Side-chain swaps in a minibinder against a HEPN domain-containing protein

The binder covers a mostly helical surface on a HEPN domain-containing protein from Hyphomicrobiales. The patch mixes charged and aromatic side chains and takes in some adjoining loops. Every structure here is modeled and every effect on binding is a prediction; nothing is measured.

Target sequence: MKRSGMKHPPKKKHTNKVRKPPVEPLSEDERSALAQQEFDKSVLHLEEAESLSGWGKTPNACAHSAYYAMHHCAAAAILAAGGVGKRKDVPKSHEHVIEHFGKLTESEPGFLGDAGRALSRARTDRDVADYQLERSVSSADAAATTIEARKFVDACAAKWGFTKST

Starting binder, 74 residues: MTKEELIEEVVKFVKGAEVFKSFSKEQQKALVEIAKRHAEVSDDSEEVFEELKETIKALEEYLKRLKKLEKKGK

Folding the sequences together gives this model.
């Protein structure tokens, strides 16, 4: 049985301002708020990637930010679509987000029908640095991933009604 | 940690990174504003710092590779 944070004896001073998700069912309002928060994070990462792409000298960081834009946006879509009934069911791993988002979008027309593969490719491009000696994404590849991230975020915002203010 | 304290800490973190000085004045301002916005939209300070650390590391690793290529390619 869990409470806000740890199962230790409670003290007011040790309560964090940042809260763990409750283990209780998510209300519709709570789920919608979490979805919008994840989308807002996606927009920040996207704008970071677009800035880094324009600087032209930081392709690894650009690709990193573009992937995280897609990742947070996919998490937002999963939450918005209503497939998460309890806080413990919120996908937390990158693999689970890719899997759930892929299933969520596979039957969609247009770009969204391909968005699961776009997310998986962006993860792979980010993970190129895990292979040792040739761990650099080209500037052209980073720019292309950033353009795809913008399309990804815009398509999800249109489908699930996210607002783009932060 | 309060939101204001988190914002102050992320700005200090970004400005303290060695790579920060390698950017133009305009790019430095943009990085600071990005860090502030991460702190403003998230209630999870650990996530904010973790993501910023990864971005800084990627920037530092790229600059290190560029310096090595200049020495070898010259």

At the start, the binder's third helix runs along the target from Gln37 to Trp55, and its fourth helix meets target residues including Lys41, His45, Thr58, Ala61 and His64. Each candidate is made from the best design so far, called the baseline, and compared with it.

With D44P, the binder is predicted to bind the target much less tightly. Binder Asp44 sits in the loop before the fourth helix and has no lasting target contact, yet the proline version cannot be placed reliably on the target. Lost contacts do not explain this, though proline may distort the loop. The swap is dropped.

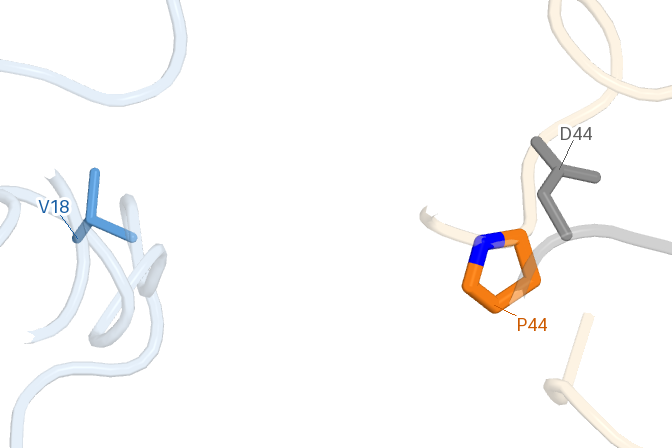
Binder swap D44P near target Val18, with the old side chain in gray, the new one in orange and the target in blue. Throughout, dashed lines are the polar contacts of just the one model drawn; some don't hold up in repeat predictions, and the text doesn't count them.

Predicted binding, given F23M/E54R, drops sharply. In the baseline, binder loop residue Phe23 rests against target Trp55 and Thr58, while Glu54 in the fourth helix lies against target His64 and hydrogen-bonds to Tyr68. The candidate has no dependable bound arrangement. Charge reversal at position 54 is a plausible cause, but neither swap is tested alone, and neither is kept.

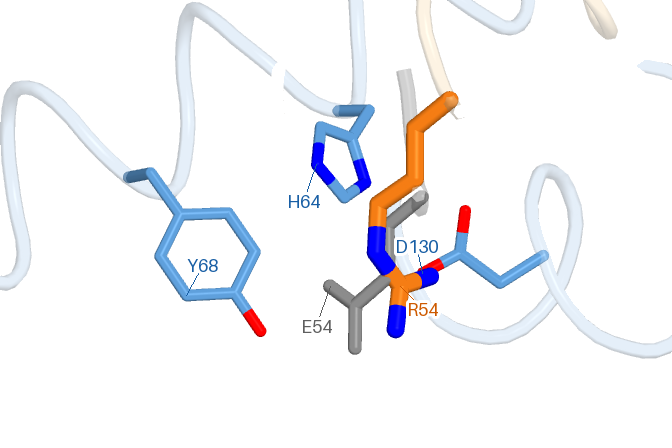
Binder swap E54R with target His64, Tyr68 and Asp130.

Per the model, binding after A58Y moves upward from the baseline. Binder Ala58, in the fourth helix, reaches only target Ala61. Tyrosine keeps that contact, extends to target Asn60, His64 and Asp130, and hydrogen-bonds to Asp130. The ring probably fills vacant space while its hydroxyl finds a polar partner. Elsewhere, binder Asp43 gains a hydrogen bond to target Gln37. This candidate becomes the baseline.

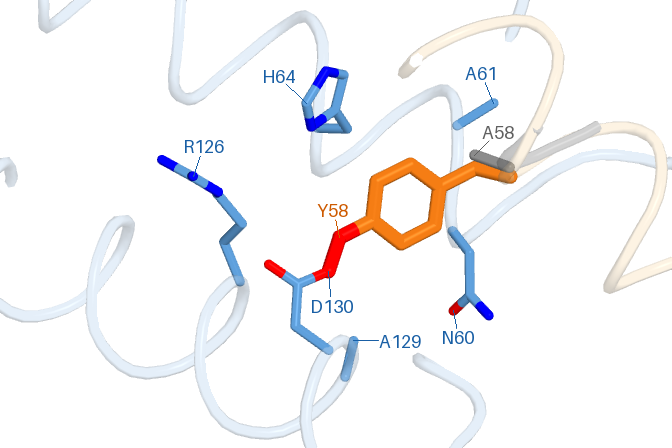
Binder swap A58Y with target Asn60, Ala61, His64, Arg126, Ala129 and Asp130.

As I read the prediction, S24P is a gain for binding. Binder Ser24, in the loop before the third helix, has no persistent partner, whereas proline sits against target Trp55. A proline ring suits an aromatic face and may also steady the loop. Binder Ala30 and Leu31 lose their own contacts with that tryptophan, but the swap is carried forward.

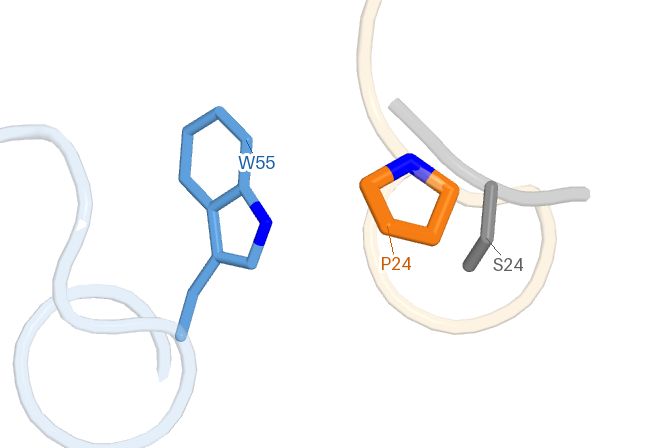
Binder swap S24P with target Trp55.

With K57N/Y58W/L59I, the modeled binder appears to bind far less tightly. All three swaps lie in the fourth helix. Binder Asn57 loses lysine's glancing contact with target Asp130. Binder Trp58 still meets target His64, Arg126 and Asp130, but gives up Asn60, Ala61, Ala129 and the hydrogen bond to Asp130. Binder Ile59 keeps target Ala61 and loses Thr58. The whole binder shifts, and its Val41 picks up target Lys41. Losing the tyrosine's fit may matter, though the effects cannot be separated. The baseline stands.

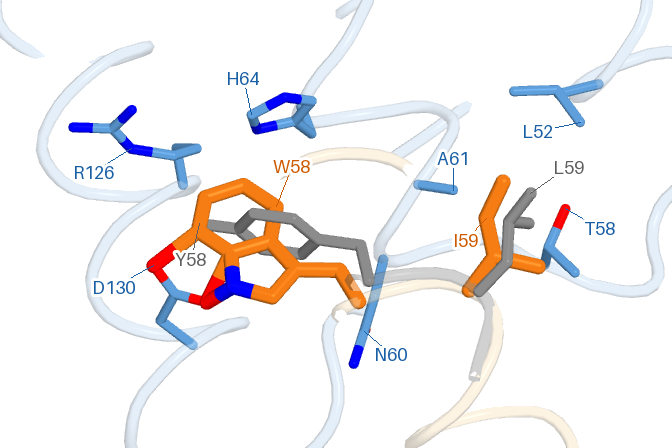
Binder swaps Y58W/L59I with target residues including Thr58, Ala61, His64, Arg126 and Asp130.

Computed binding, given P24K, drops steeply. Binder Pro24 lies against target Trp55, and lysine finds no stable contact in its place. Since serine also lacks that contact, the compact, rigid ring seems to be what suits this loop position. Proline stays.

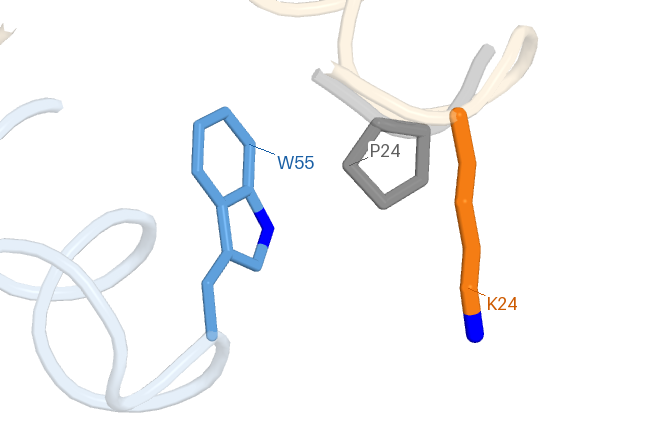
Binder swap P24K with target Trp55.

Per the model, binding after T55S moves far downward. Binder Thr55, in the fourth helix, only grazes target Glu48 and His64, yet with serine the binder's placement becomes uncertain. Such faint contacts hardly explain the loss; threonine's methyl group may support the binder's own packing. Threonine is retained.

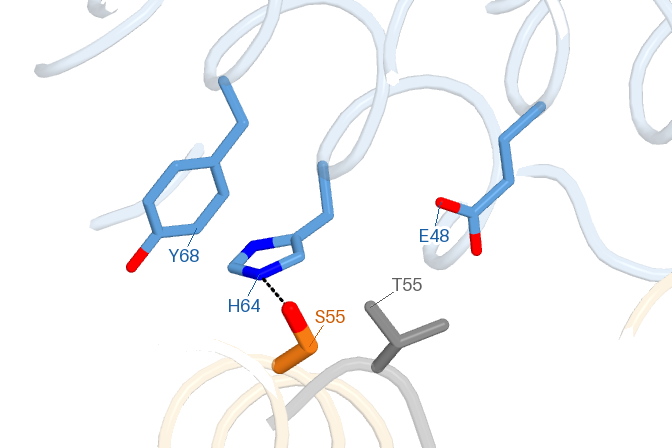
Binder swap T55S with target Glu48, His64 and Tyr68.

The way I see it, Q27A/V41H/E47D is a large predicted loss for binding. In the binder's third helix, Gln27 hydrogen-bonds to target Ser51 and touches Trp55, while Val41 lies against target Asp40 and Leu44 and makes a backbone hydrogen bond to Gln37. Binder Glu47, in the fourth helix, forms a salt bridge with target Lys41, close to the like-charged Glu38. The candidate does not dock convincingly. Histidine could crowd its site or aspartate could fall short of the lysine, but no swap is isolated. All are discarded.

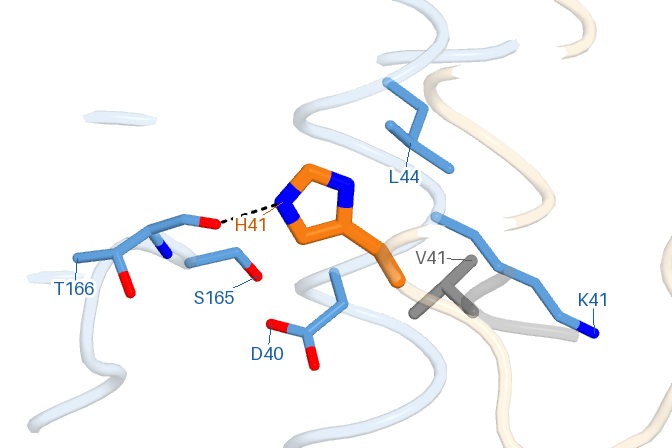
Binder swap V41H with target Asp40, Lys41, Leu44, Ser165 and Thr166.

With E61K, the binder is expected to bind much less tightly. Binder Glu61, in the fourth helix, has no regular target contact, and the lysine version yields no trustworthy complex. The contacts offer no explanation, although reversing the charge could upset the local electrostatic balance. Glutamate stays.

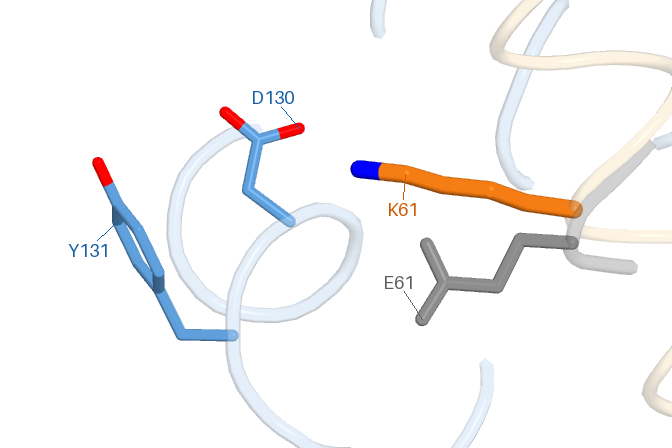
Binder swap E61K with target Asp130 and Tyr131.

Modeled binding, given R37W, drops a long way. Binder Arg37, in the third helix, lies along target Leu44 and forms a salt bridge with target Glu47. Tryptophan replaces that flexible, charged chain with a bulky neutral ring, which may fit poorly, although the complex is too uncertain to show its contacts. The swap is left behind.

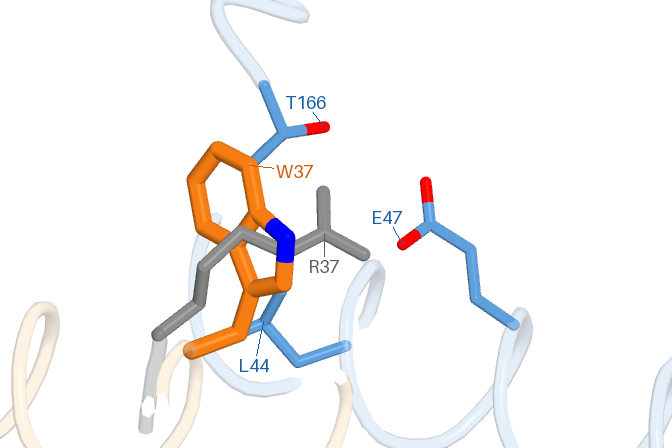
Binder swap R37W, laid onto the earlier design's pose, with target Leu44, Glu47 and Thr166.

Per the model, binding after H38R/L59A/Y62E moves upward. In the binder's third helix, Arg38 keeps histidine's contact with target Leu44, loses His45 and adds a salt bridge to Glu48. In the fourth, Ala59 keeps target Thr58 but lets go of Ala61. Binder Tyr62 rests on target Lys57 and Thr58, whereas Glu62 meets Thr58, Pro59 and Asn60 and hydrogen-bonds to the backbone of Asn60 and Ala61. Those residues begin a target helix, where exposed amide groups tend to welcome a carboxylate.

Binder Glu54 also gains a hydrogen bond to target His64, and binder Leu63 settles against target Trp55 and Thr58. The new polar pairings probably help, but the credit belongs to the set, which enters the baseline whole.

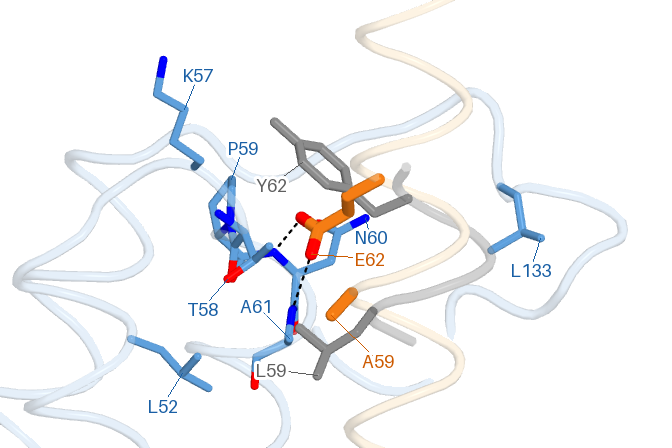
Binder swaps L59A/Y62E with target residues including Lys57, Thr58, Pro59, Asn60 and Ala61.

I read F23L/Q27L as a predicted gain for binding. Binder Phe23 touches target Leu52 and Trp55, and leucine keeps only Trp55. Binder Leu27 exchanges glutamine's hydrogen bonds to target Ser51 for simple packing there and stays against Trp55. Two leucines may make a better nonpolar surround for the tryptophan, though their separate shares are unknown. Both are carried forward.

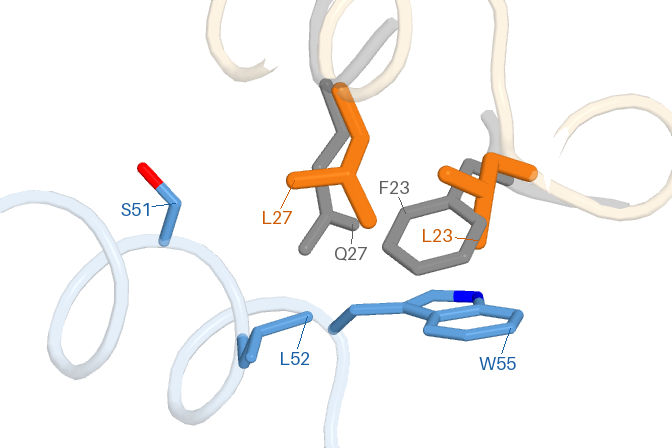
Binder swaps F23L/Q27L with target Ser51, Leu52 and Trp55.

With F20Y, the modeled binder appears to bind about as tightly as the baseline. Neither side chain at this position in the binder's second helix holds a target contact, so the added hydroxyl presumably has little to do. Binder Leu66 gains a contact with target Lys57 without evident benefit. The baseline is unchanged.

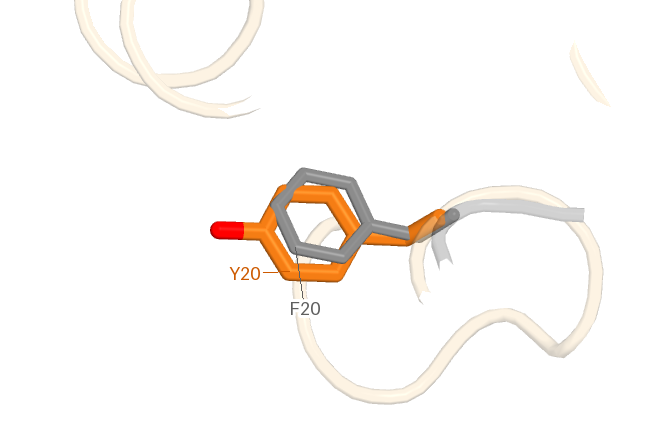
Binder swap F20Y, with no target residue close enough to draw.

Predicted binding, given I34L/K57E, stays roughly level. In the binder's third helix, Leu34 covers the same target residues as isoleucine: Leu44, Glu47 and Glu48. Binder Lys57 by now forms a salt bridge with target Asp130, while glutamate has no steady partner. That bridge seems dispensable, unless the leucine offsets its loss. Neither swap is adopted.

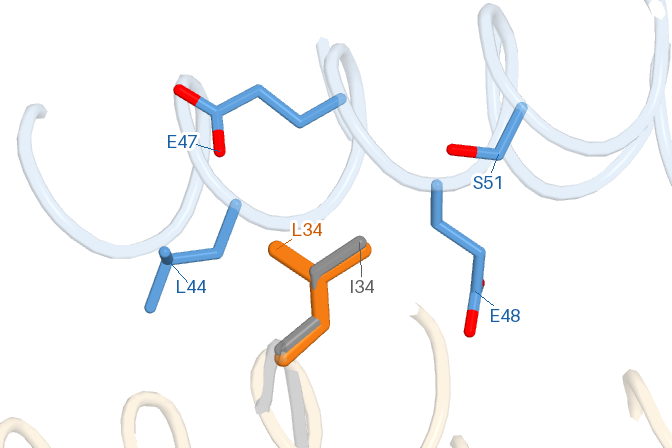
Binder swap I34L with target Leu44, Glu47, Glu48 and Ser51.

Per the model, binding after S22A/E40Q/K53R moves neither up nor down appreciably. Binder position 22, in the second helix, only brushes target Trp55 as either serine or alanine. Binder positions 40 and 53, in the third and fourth helices, have no sustained target contact before or after, which probably accounts for the indifference. The baseline stands.

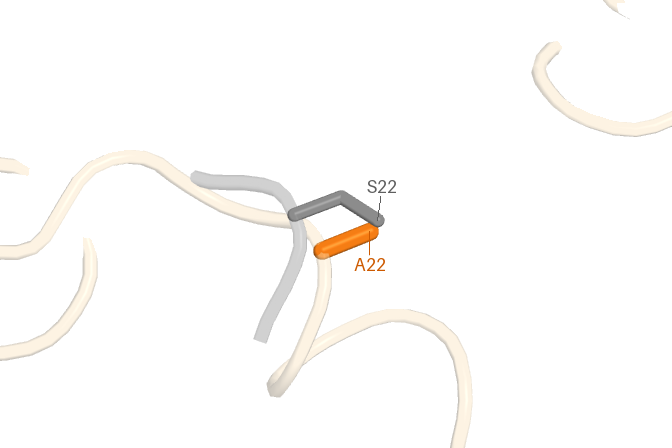
Binder swap S22A, with no target residue near enough to be shown.

On my reading of the model, E51N/K57Y is a loss for binding. Binder Glu51, in the fourth helix, hydrogen-bonds to target His45 and His72 and lies against His45 and Tyr68. The shorter, neutral asparagine keeps only the packing against His45. Binder Tyr57 loses the salt bridge to target Asp130. Because I34L/K57E tolerates losing that bridge, position 51 is the likelier cause, though it is not tested alone. Both swaps are dropped.

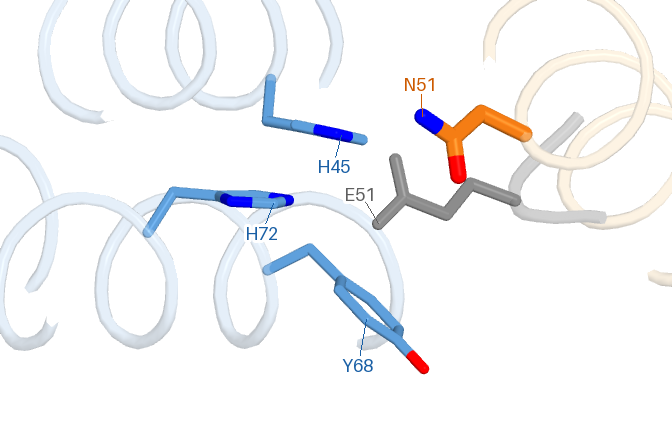
Binder swap E51N with target His45, Tyr68 and His72.

The best design overall carries F23L/S24P/Q27L/H38R/A58Y/L59A/Y62E. It is predicted to bind far better than the starting binder, and its interface is modeled with confidence.

Final binder sequence: MTKEELIEEVVKFVKGAEVFKSLPKELQKALVEIAKRRAEVSDDSEEVFEELKETIKYAEEELKRLKKLEKKGK

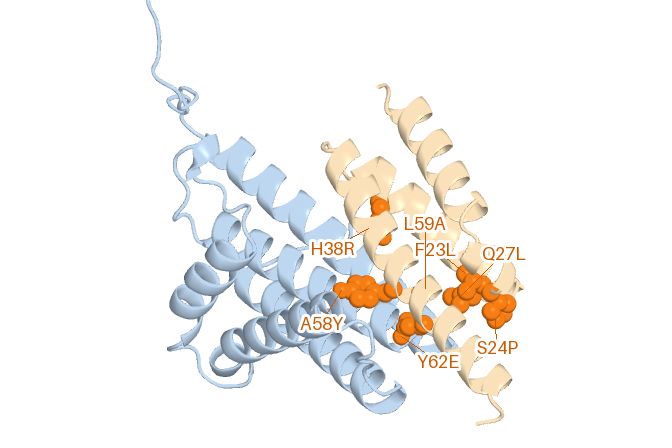
The whole final complex, with the target in pale blue, the binder in pale orange and side chains that differ from the start as orange spheres.

The predictions favor a nonpolar cluster around target Trp55, supplied by binder Leu23, Pro24, Leu27 and Leu63, and a tyrosine at binder position 58 that reaches from target Ala61 to Asp130. Pro24 and Tyr58 have the clearest support, since each helps as a single swap. Binder Arg38 facing target Glu48, a small residue at binder position 59, and binder Glu62 against the target backbone at Asn60 and Ala61 are favored as a group.

The favored design also keeps binder Glu51 and Glu54 for hydrogen bonds to the target's histidines and Tyr68, binder Glu47 for target Lys41, and binder Ile34, Arg37 and Val41 around target Leu44. On the binder, the predictions argue against lysine at 24 and tryptophan at 37, and less directly against shortening those glutamates or reversing their charge. They also disfavor D44P, T55S and E61K, so a position with little target contact is not necessarily free to change.